Student: What surface of magnesium-dependent phosphatase-1 does this 71-residue minibinder cover? Here are the sequences.

Target: MSSSRPKVVAFDLDGTIWSPDMYMLWGGGAPFTVESDEVLKDCSGQKVKLLGISGGILDELKTEEGWKGVKVAWVSCTDEPTWADECMRKFKTPMGMTLVERIDEQCIYKANKQKHFKDLKERTGVEYEEMIFFDNERGNIASVEKLGVTSVYCPDGMTEEVWRRGLREFEERG

Starting binder: GIREKIQEIIALLQLLEANDAGENVDVSALMDDTDADQLAGIEEPEAAREFKRKVIERRIFRLMREIHAQL

Computed backbone of the complex, before any changes:
Amino acid sequence: MSSSRPKVVAFDLDGTIWSPDMYMLWGGGAPFTVESDEVLKDCSGQKVKLLGISGGILDELKTEEGWKGVKVAWVSCTDEPTWADECMRKFKTPMGMTLVERIDEQCIYKANKQKHFKDLKERTGVEYEEMIFFDNERGNIASVEKLGVTSVYCPDGMTEEVWRRGLREFEERG
Amino acid sequence: GIREKIQEIIALLQLLEANDAGENVDVSALMDDTDADQLAGIEEPEAAREFKRKVIERRIFRLMREIHAQL
């Protein structure tokens, strides 16, 4: 049993990986065009931008030896799942991978996020205490933490500080 | 109609301002069953206010999208 790193790393999307939330693109939405690896424009020219070091984290999880076997997951209640899917396929990480290429599990549907994690446990066989979750909403953090998942509040998305703190908090639970 | 949607947006902006100012606003009419279940489980006032802000915002943006579609 590895006690130093999570076996499942789960991320919310809107406000955690990118900004803004999909519902805020009210006069626009799909189709999205690529302005740069980390910036898309919707059909009305509104920008969607990767937050923090999101792309670099996804590259780390899939390329570093210490993460061998890890499952990377989306856990999202977005109001516009088809727009989110398009964004996932068009954003690029520093290594040139799409976000969707870096993900093992997608739990994208409206529910209390405890349901998403029950699905993840069933799909992966990983216990809640071996999972970590990042979300920019306090209510989701409080709800999921009750399952025993290390839950990390990230009001400004996946910054380097959030990532380092989350991993430290996970290790300290042991 | 559009006029009714605009009137609702104005009322929602007032509700949002009250919530942001720390008032305990009632958002029950704006929530589906999932929202209500999640709000009921939030014990911290700051987390509840944050959740209510998002509920109000989602309704405002949905109305704006509906108005846009009618133009």

Tutor: It covers an aromatic patch formed by the target's Tyr23, Trp26 and Trp83, and a polar stretch around Glu137, Arg138 and Asn140, mainly using its third helix. The structures and binding effects are all computed, so however believable, they are not measurements.

Student: The first round swaps binder proline 45 to glutamate, in the third helix. The proline has no lasting target contact.

Tutor: Predicted affinity is essentially unchanged. Glutamate finds no steady partner either, which probably explains the indifference.

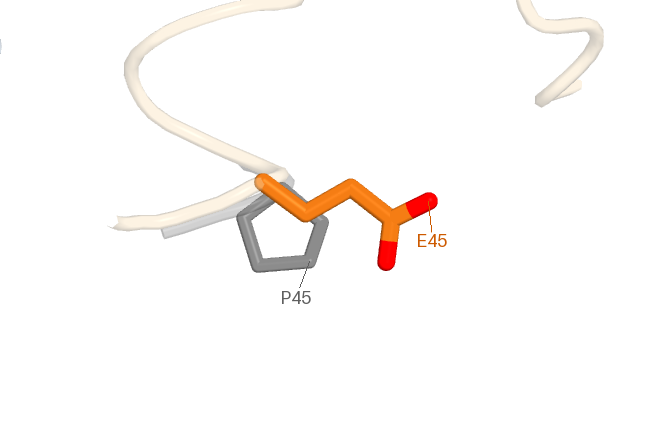
Proline 45 to glutamate, with no target residue near enough to draw; close-ups show old side chains in gray, new ones in orange and target residues in blue. Only one of the repeated predictions is pictured each time, with dashes for its possible hydrogen bonds; some don't hold up in repeat predictions, and the text doesn't count them.

Student: What about glutamine 38 to threonine, with isoleucine 42 to methionine? Gln38, in the second helix, hydrogen-bonds to target Asn140, and Ile42, in a loop, rests on target Gly139.

Tutor: The pair comes out behind in the prediction. Methionine still meets Gly139, but the shorter threonine loses the hydrogen bond and only grazes target Asn112. That loss may matter, though the swaps aren't separated.

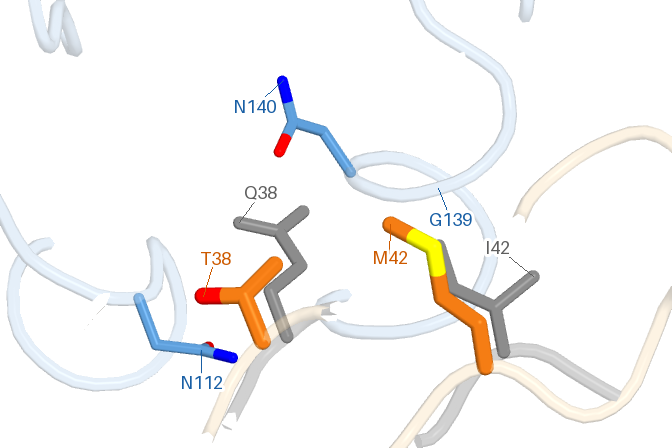
Glutamine 38 to threonine and isoleucine 42 to methionine, with target Asn112, Gly139 and Asn140.

Student: In the third helix, glutamate 50 to arginine and arginine 58 to aspartate? Glu50 forms a salt bridge with target Arg138 and hydrogen-bonds to its backbone and to target Tyr153. Arg58 lies against target Tyr23.

Tutor: Predicted affinity decreases sharply, and no reliable binding arrangement emerges. Placing a positive charge beside Arg138 is a plausible cause, but either swap could contribute.

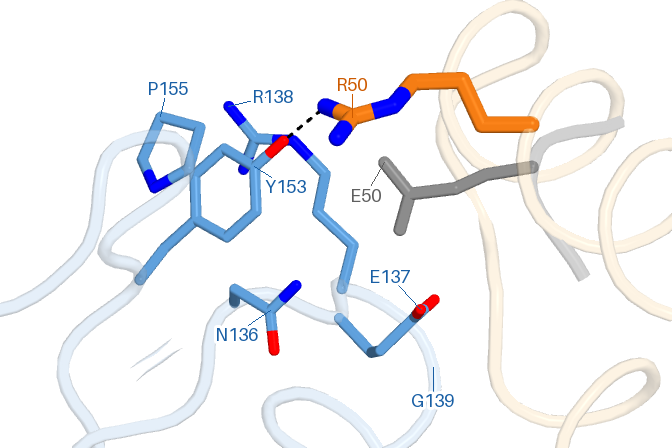
Glutamate 50 to arginine, with target Glu137, Arg138 and Tyr153.

Student: And glutamine 38 to serine with glutamate 50 to tyrosine? The originals engage the target's Asn140 and Arg138, respectively.

Tutor: These are predicted to diminish binding greatly, again leaving the binder's placement uncertain. Tyrosine cannot supply glutamate's negative charge, and serine has less reach than glutamine, so both are suspects.

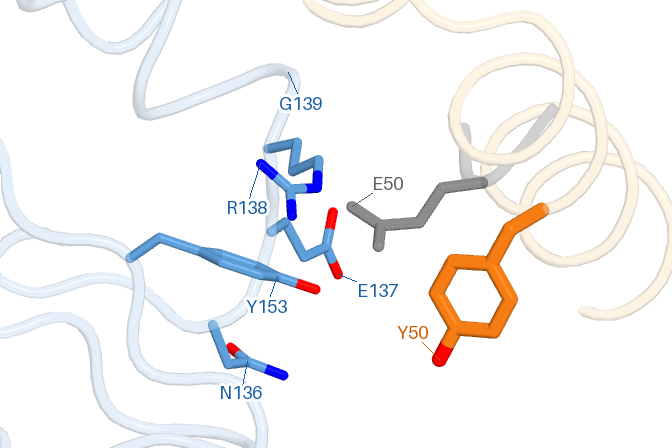
Glutamate 50 to tyrosine, with target Arg138, Gly139 and Tyr153.

Student: Further along the third helix, phenylalanine 61 to tryptophan and arginine 65 to lysine? Phe61 sits against target Tyr23, Met24 and Trp26. Arg65 lies on target Trp26 and Trp83 and forms a salt bridge with Glu80.

Tutor: That design comes out far behind in the prediction. Tryptophan keeps the same neighbors, while lysine retains the salt bridge but leaves both target tryptophans. Arginine's flat, charged tip may suit those rings better, or the larger ring at 61 may fit poorly.

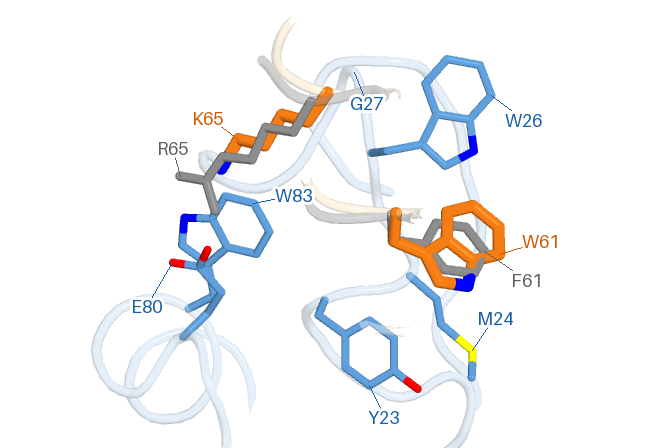
Phenylalanine 61 to tryptophan and arginine 65 to lysine, with target Tyr23, Trp26, Glu80 and Trp83.

Student: How about phenylalanine 61 to valine alone, in that same aromatic patch?

Tutor: Predicted affinity decreases. Valine touches the same residues, but the binder's Met64 and His68 lose target Trp26, and its Arg65 loses target Glu80. The phenyl ring probably helps seat this end of the helix.

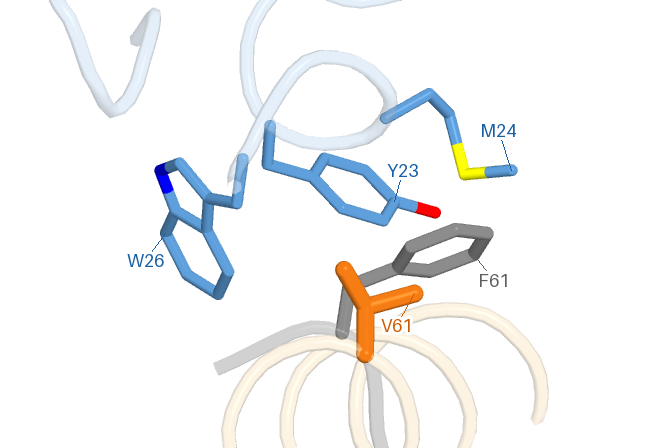
Phenylalanine 61 to valine, with target Tyr23, Met24 and Trp26.

Student: Arginine 58 to leucine with arginine 65 to glutamate? The first touches target Tyr23, the second target Trp26, Trp83 and Glu80.

Tutor: Together they are predicted to diminish binding. Leucine contacts target Tyr23 and Asp79. Glutamate hydrogen-bonds to the backbone of target Gly27, but gives up arginine's partners. An acid near Glu80 seems a poor match, although leucine may share the blame.

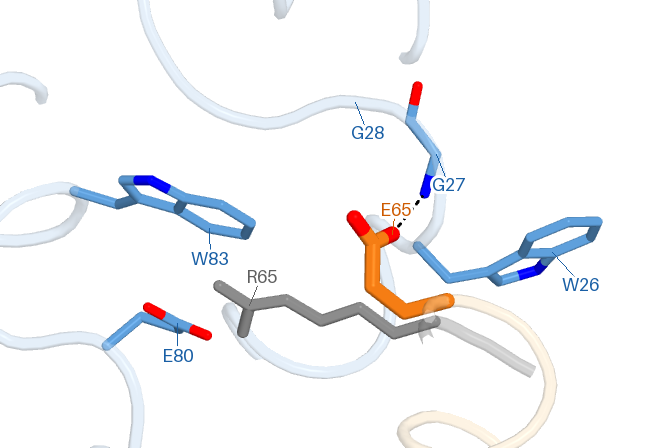
Arginine 65 to glutamate, with target Trp26, Gly27, Glu80 and Trp83.

Student: What does alanine 47 to arginine do? This third-helix alanine nestles against target Arg138.

Tutor: It comes out far behind in the prediction, with no dependable docking. Either crowding or charge repulsion could explain that.

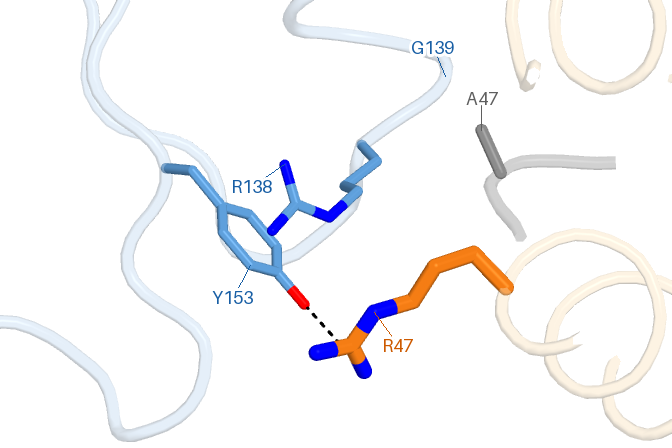
Alanine 47 to arginine, with target Arg138, Gly139 and Tyr153.

Student: And alanine 47 to glutamate, facing the same target arginine?

Tutor: Predicted affinity decreases steeply here too, and the placement is again uncertain. Since both charges fare badly, the likelier explanation is too little room for a long side chain.

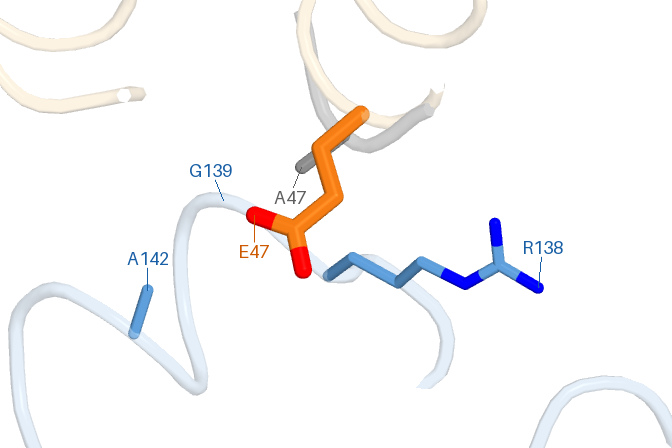
Alanine 47 to glutamate, with target Arg138, Gly139 and Ala142.

Student: Aspartate 32 to alanine? This binder loop residue only brushes target Lys110.

Tutor: The prediction puts it about level with the current lead, still the starting design. Alanine has no steady contact, and the aspartate's faint one apparently contributes little.

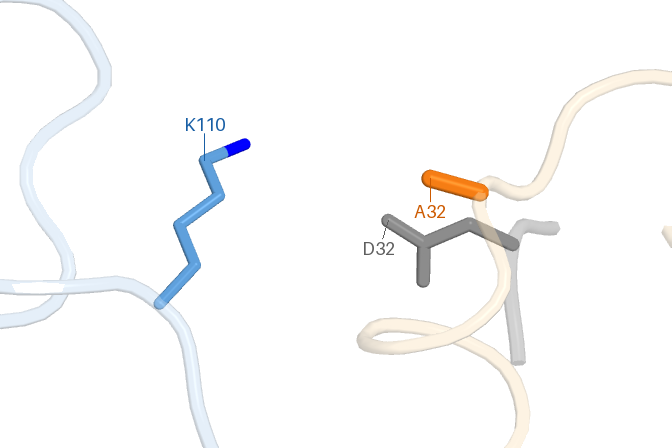
Aspartate 32 to alanine, with target Lys110.

Student: Arginine 58 to isoleucine with arginine 65 to methionine? They start against target Tyr23 and the Trp26, Trp83 and Glu80 cluster, respectively.

Tutor: This combination comes out behind in the prediction. Isoleucine keeps Tyr23 and methionine keeps Trp26, but Trp83 and the salt bridge are lost. Hydrophobic contact may be insufficient here, though neither swap is isolated.

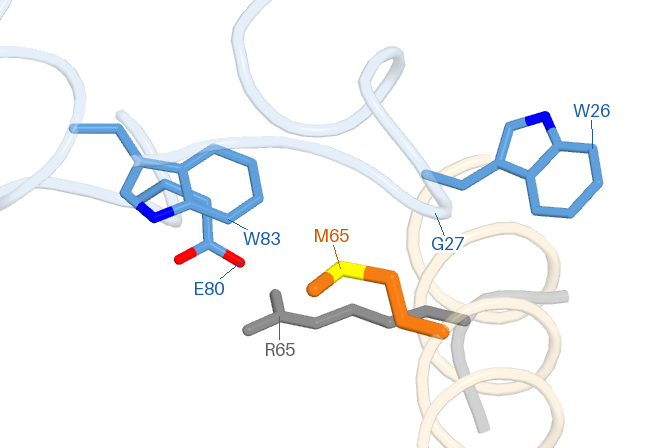
Arginine 65 to methionine, with target Trp26, Gly27, Glu80 and Trp83.

Student: Glutamate 57 to aspartate, in the third helix? The glutamate hydrogen-bonds to target Tyr23.

Tutor: Predicted affinity hardly moves. Aspartate rests against the tyrosine without the hydrogen bond, suggesting that bond is dispensable.

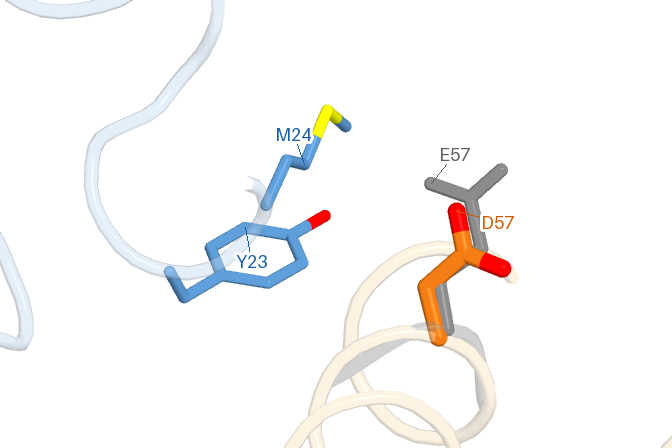
Glutamate 57 to aspartate, with target Tyr23 and Met24.

Student: What about arginine 58 to lysine alone, where the arginine leans on target Tyr23?

Tutor: It is predicted to boost binding and becomes the current lead. Lysine keeps Tyr23 and adds a salt bridge with target Asp79. That pairing likely outweighs its closeness to the positive target Lys110.

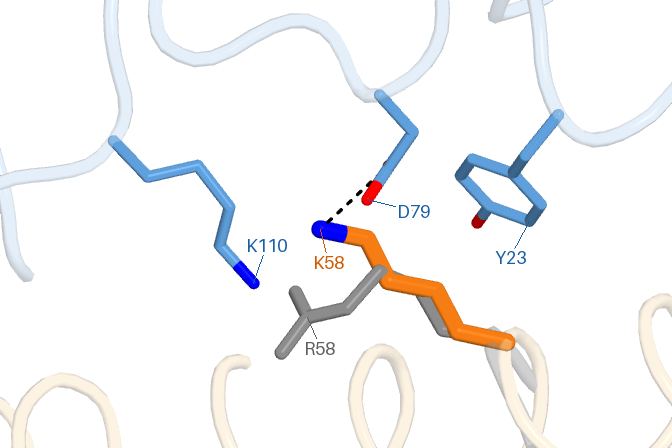
Arginine 58 to lysine, with target Tyr23, Asp79 and Lys110.

Student: With Lys58 carried forward, glutamine 38 to aspartate? In the current lead, the glutamine lies against target Asn112.

Tutor: Predicted affinity decreases, even though aspartate keeps that contact and adds a hydrogen bond to Asn112. The contacts don't explain the decline.

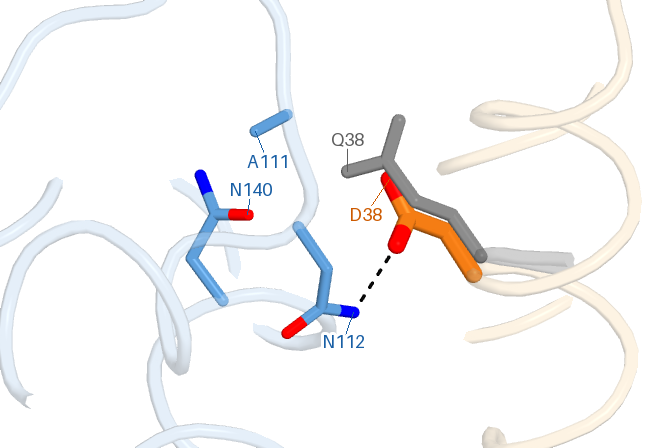
Glutamine 38 to aspartate, with target Ala111, Asn112 and Asn140.

Student: Glutamate 50 to arginine by itself? The glutamate still holds target Arg138 and Tyr153.

Tutor: The design comes out far behind in the prediction. Arginine finds no stable partner, and binder Ala47 loses Arg138 too. This swap alone is enough for a large setback, probably because it removes the acid that anchors the region.

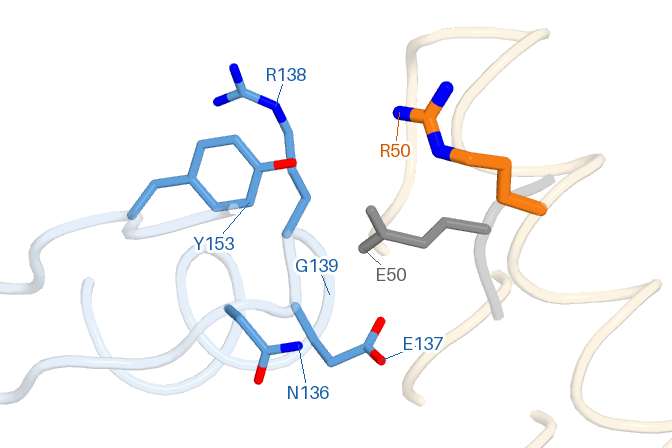
Glutamate 50 to arginine, with target Glu137, Arg138 and Tyr153.

Student: Isoleucine 42 to methionine with glutamate 57 to leucine? Ile42 touches target Gly139, while Glu57 both rests on and hydrogen-bonds to target Tyr23.

Tutor: Predicted affinity increases, and both swaps join the current lead. Methionine stays on Gly139 and leucine lies against Tyr23. A nonpolar side chain may suit that ring, but the credit can't be divided.

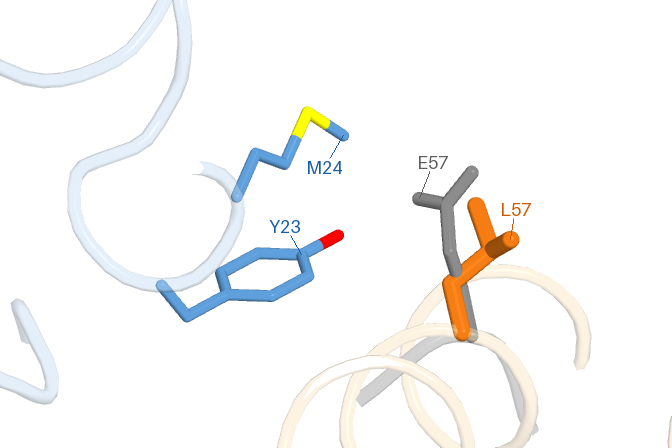
Glutamate 57 to leucine, with target Tyr23 and Met24.

Student: Glutamate 46 to leucine, early in the third helix? The glutamate lies against target Arg138.

Tutor: This comes out ahead in the prediction and is kept. Leucine touches the same arginine. The glutamate has no salt bridge to lose in the design it replaces, and leucine may better cover the arginine's hydrocarbon stem.

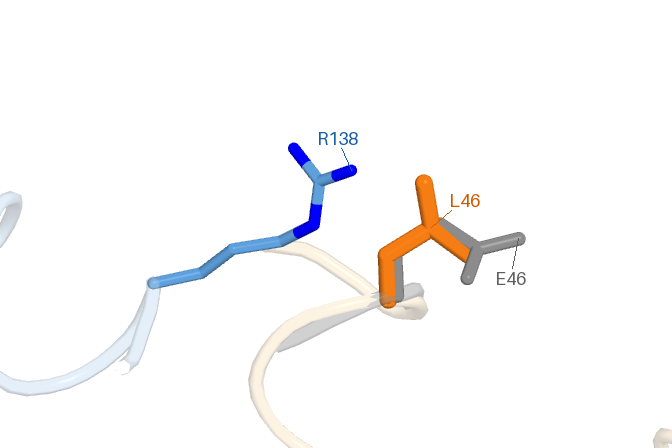
Glutamate 46 to leucine, with target Arg138.

Student: Which design is best overall?

Tutor: That one, carrying Met42, Leu46, Leu57 and Lys58. Its predicted affinity is far above the starting design's, and its interface is confidently modelled.

Final binder: GIREKIQEIIALLQLLEANDAGENVDVSALMDDTDADQLAGMEEPLAAREFKRKVILKRIFRLMREIHAQL

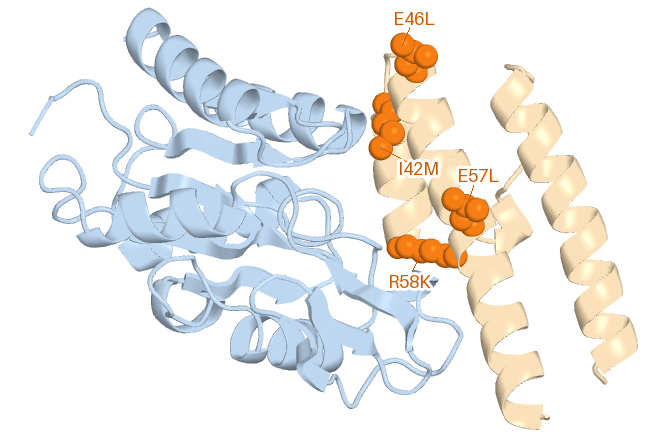
The final complex, with the target in pale blue, the binder in pale orange and changed side chains as orange spheres.

Student: So what does this target want from a binder?

Tutor: Around target Arg138, the predictions favor glutamate at binder position 50, a small alanine at 47 and leucine at 46. At the aromatic patch, they favor phenylalanine at 61 and lysine at 58, which reaches target Asp79. Arginine at 65 and leucine at 57 with methionine at 42 also look suitable, on evidence from paired swaps only. Binder Lys54 pairs with target Asp21 and Glu137 but is never varied. The predictions argue against long, charged side chains at 47, reversing the charge at 50, shrinking 61 to valine and replacing the glutamine at 38 with aspartate.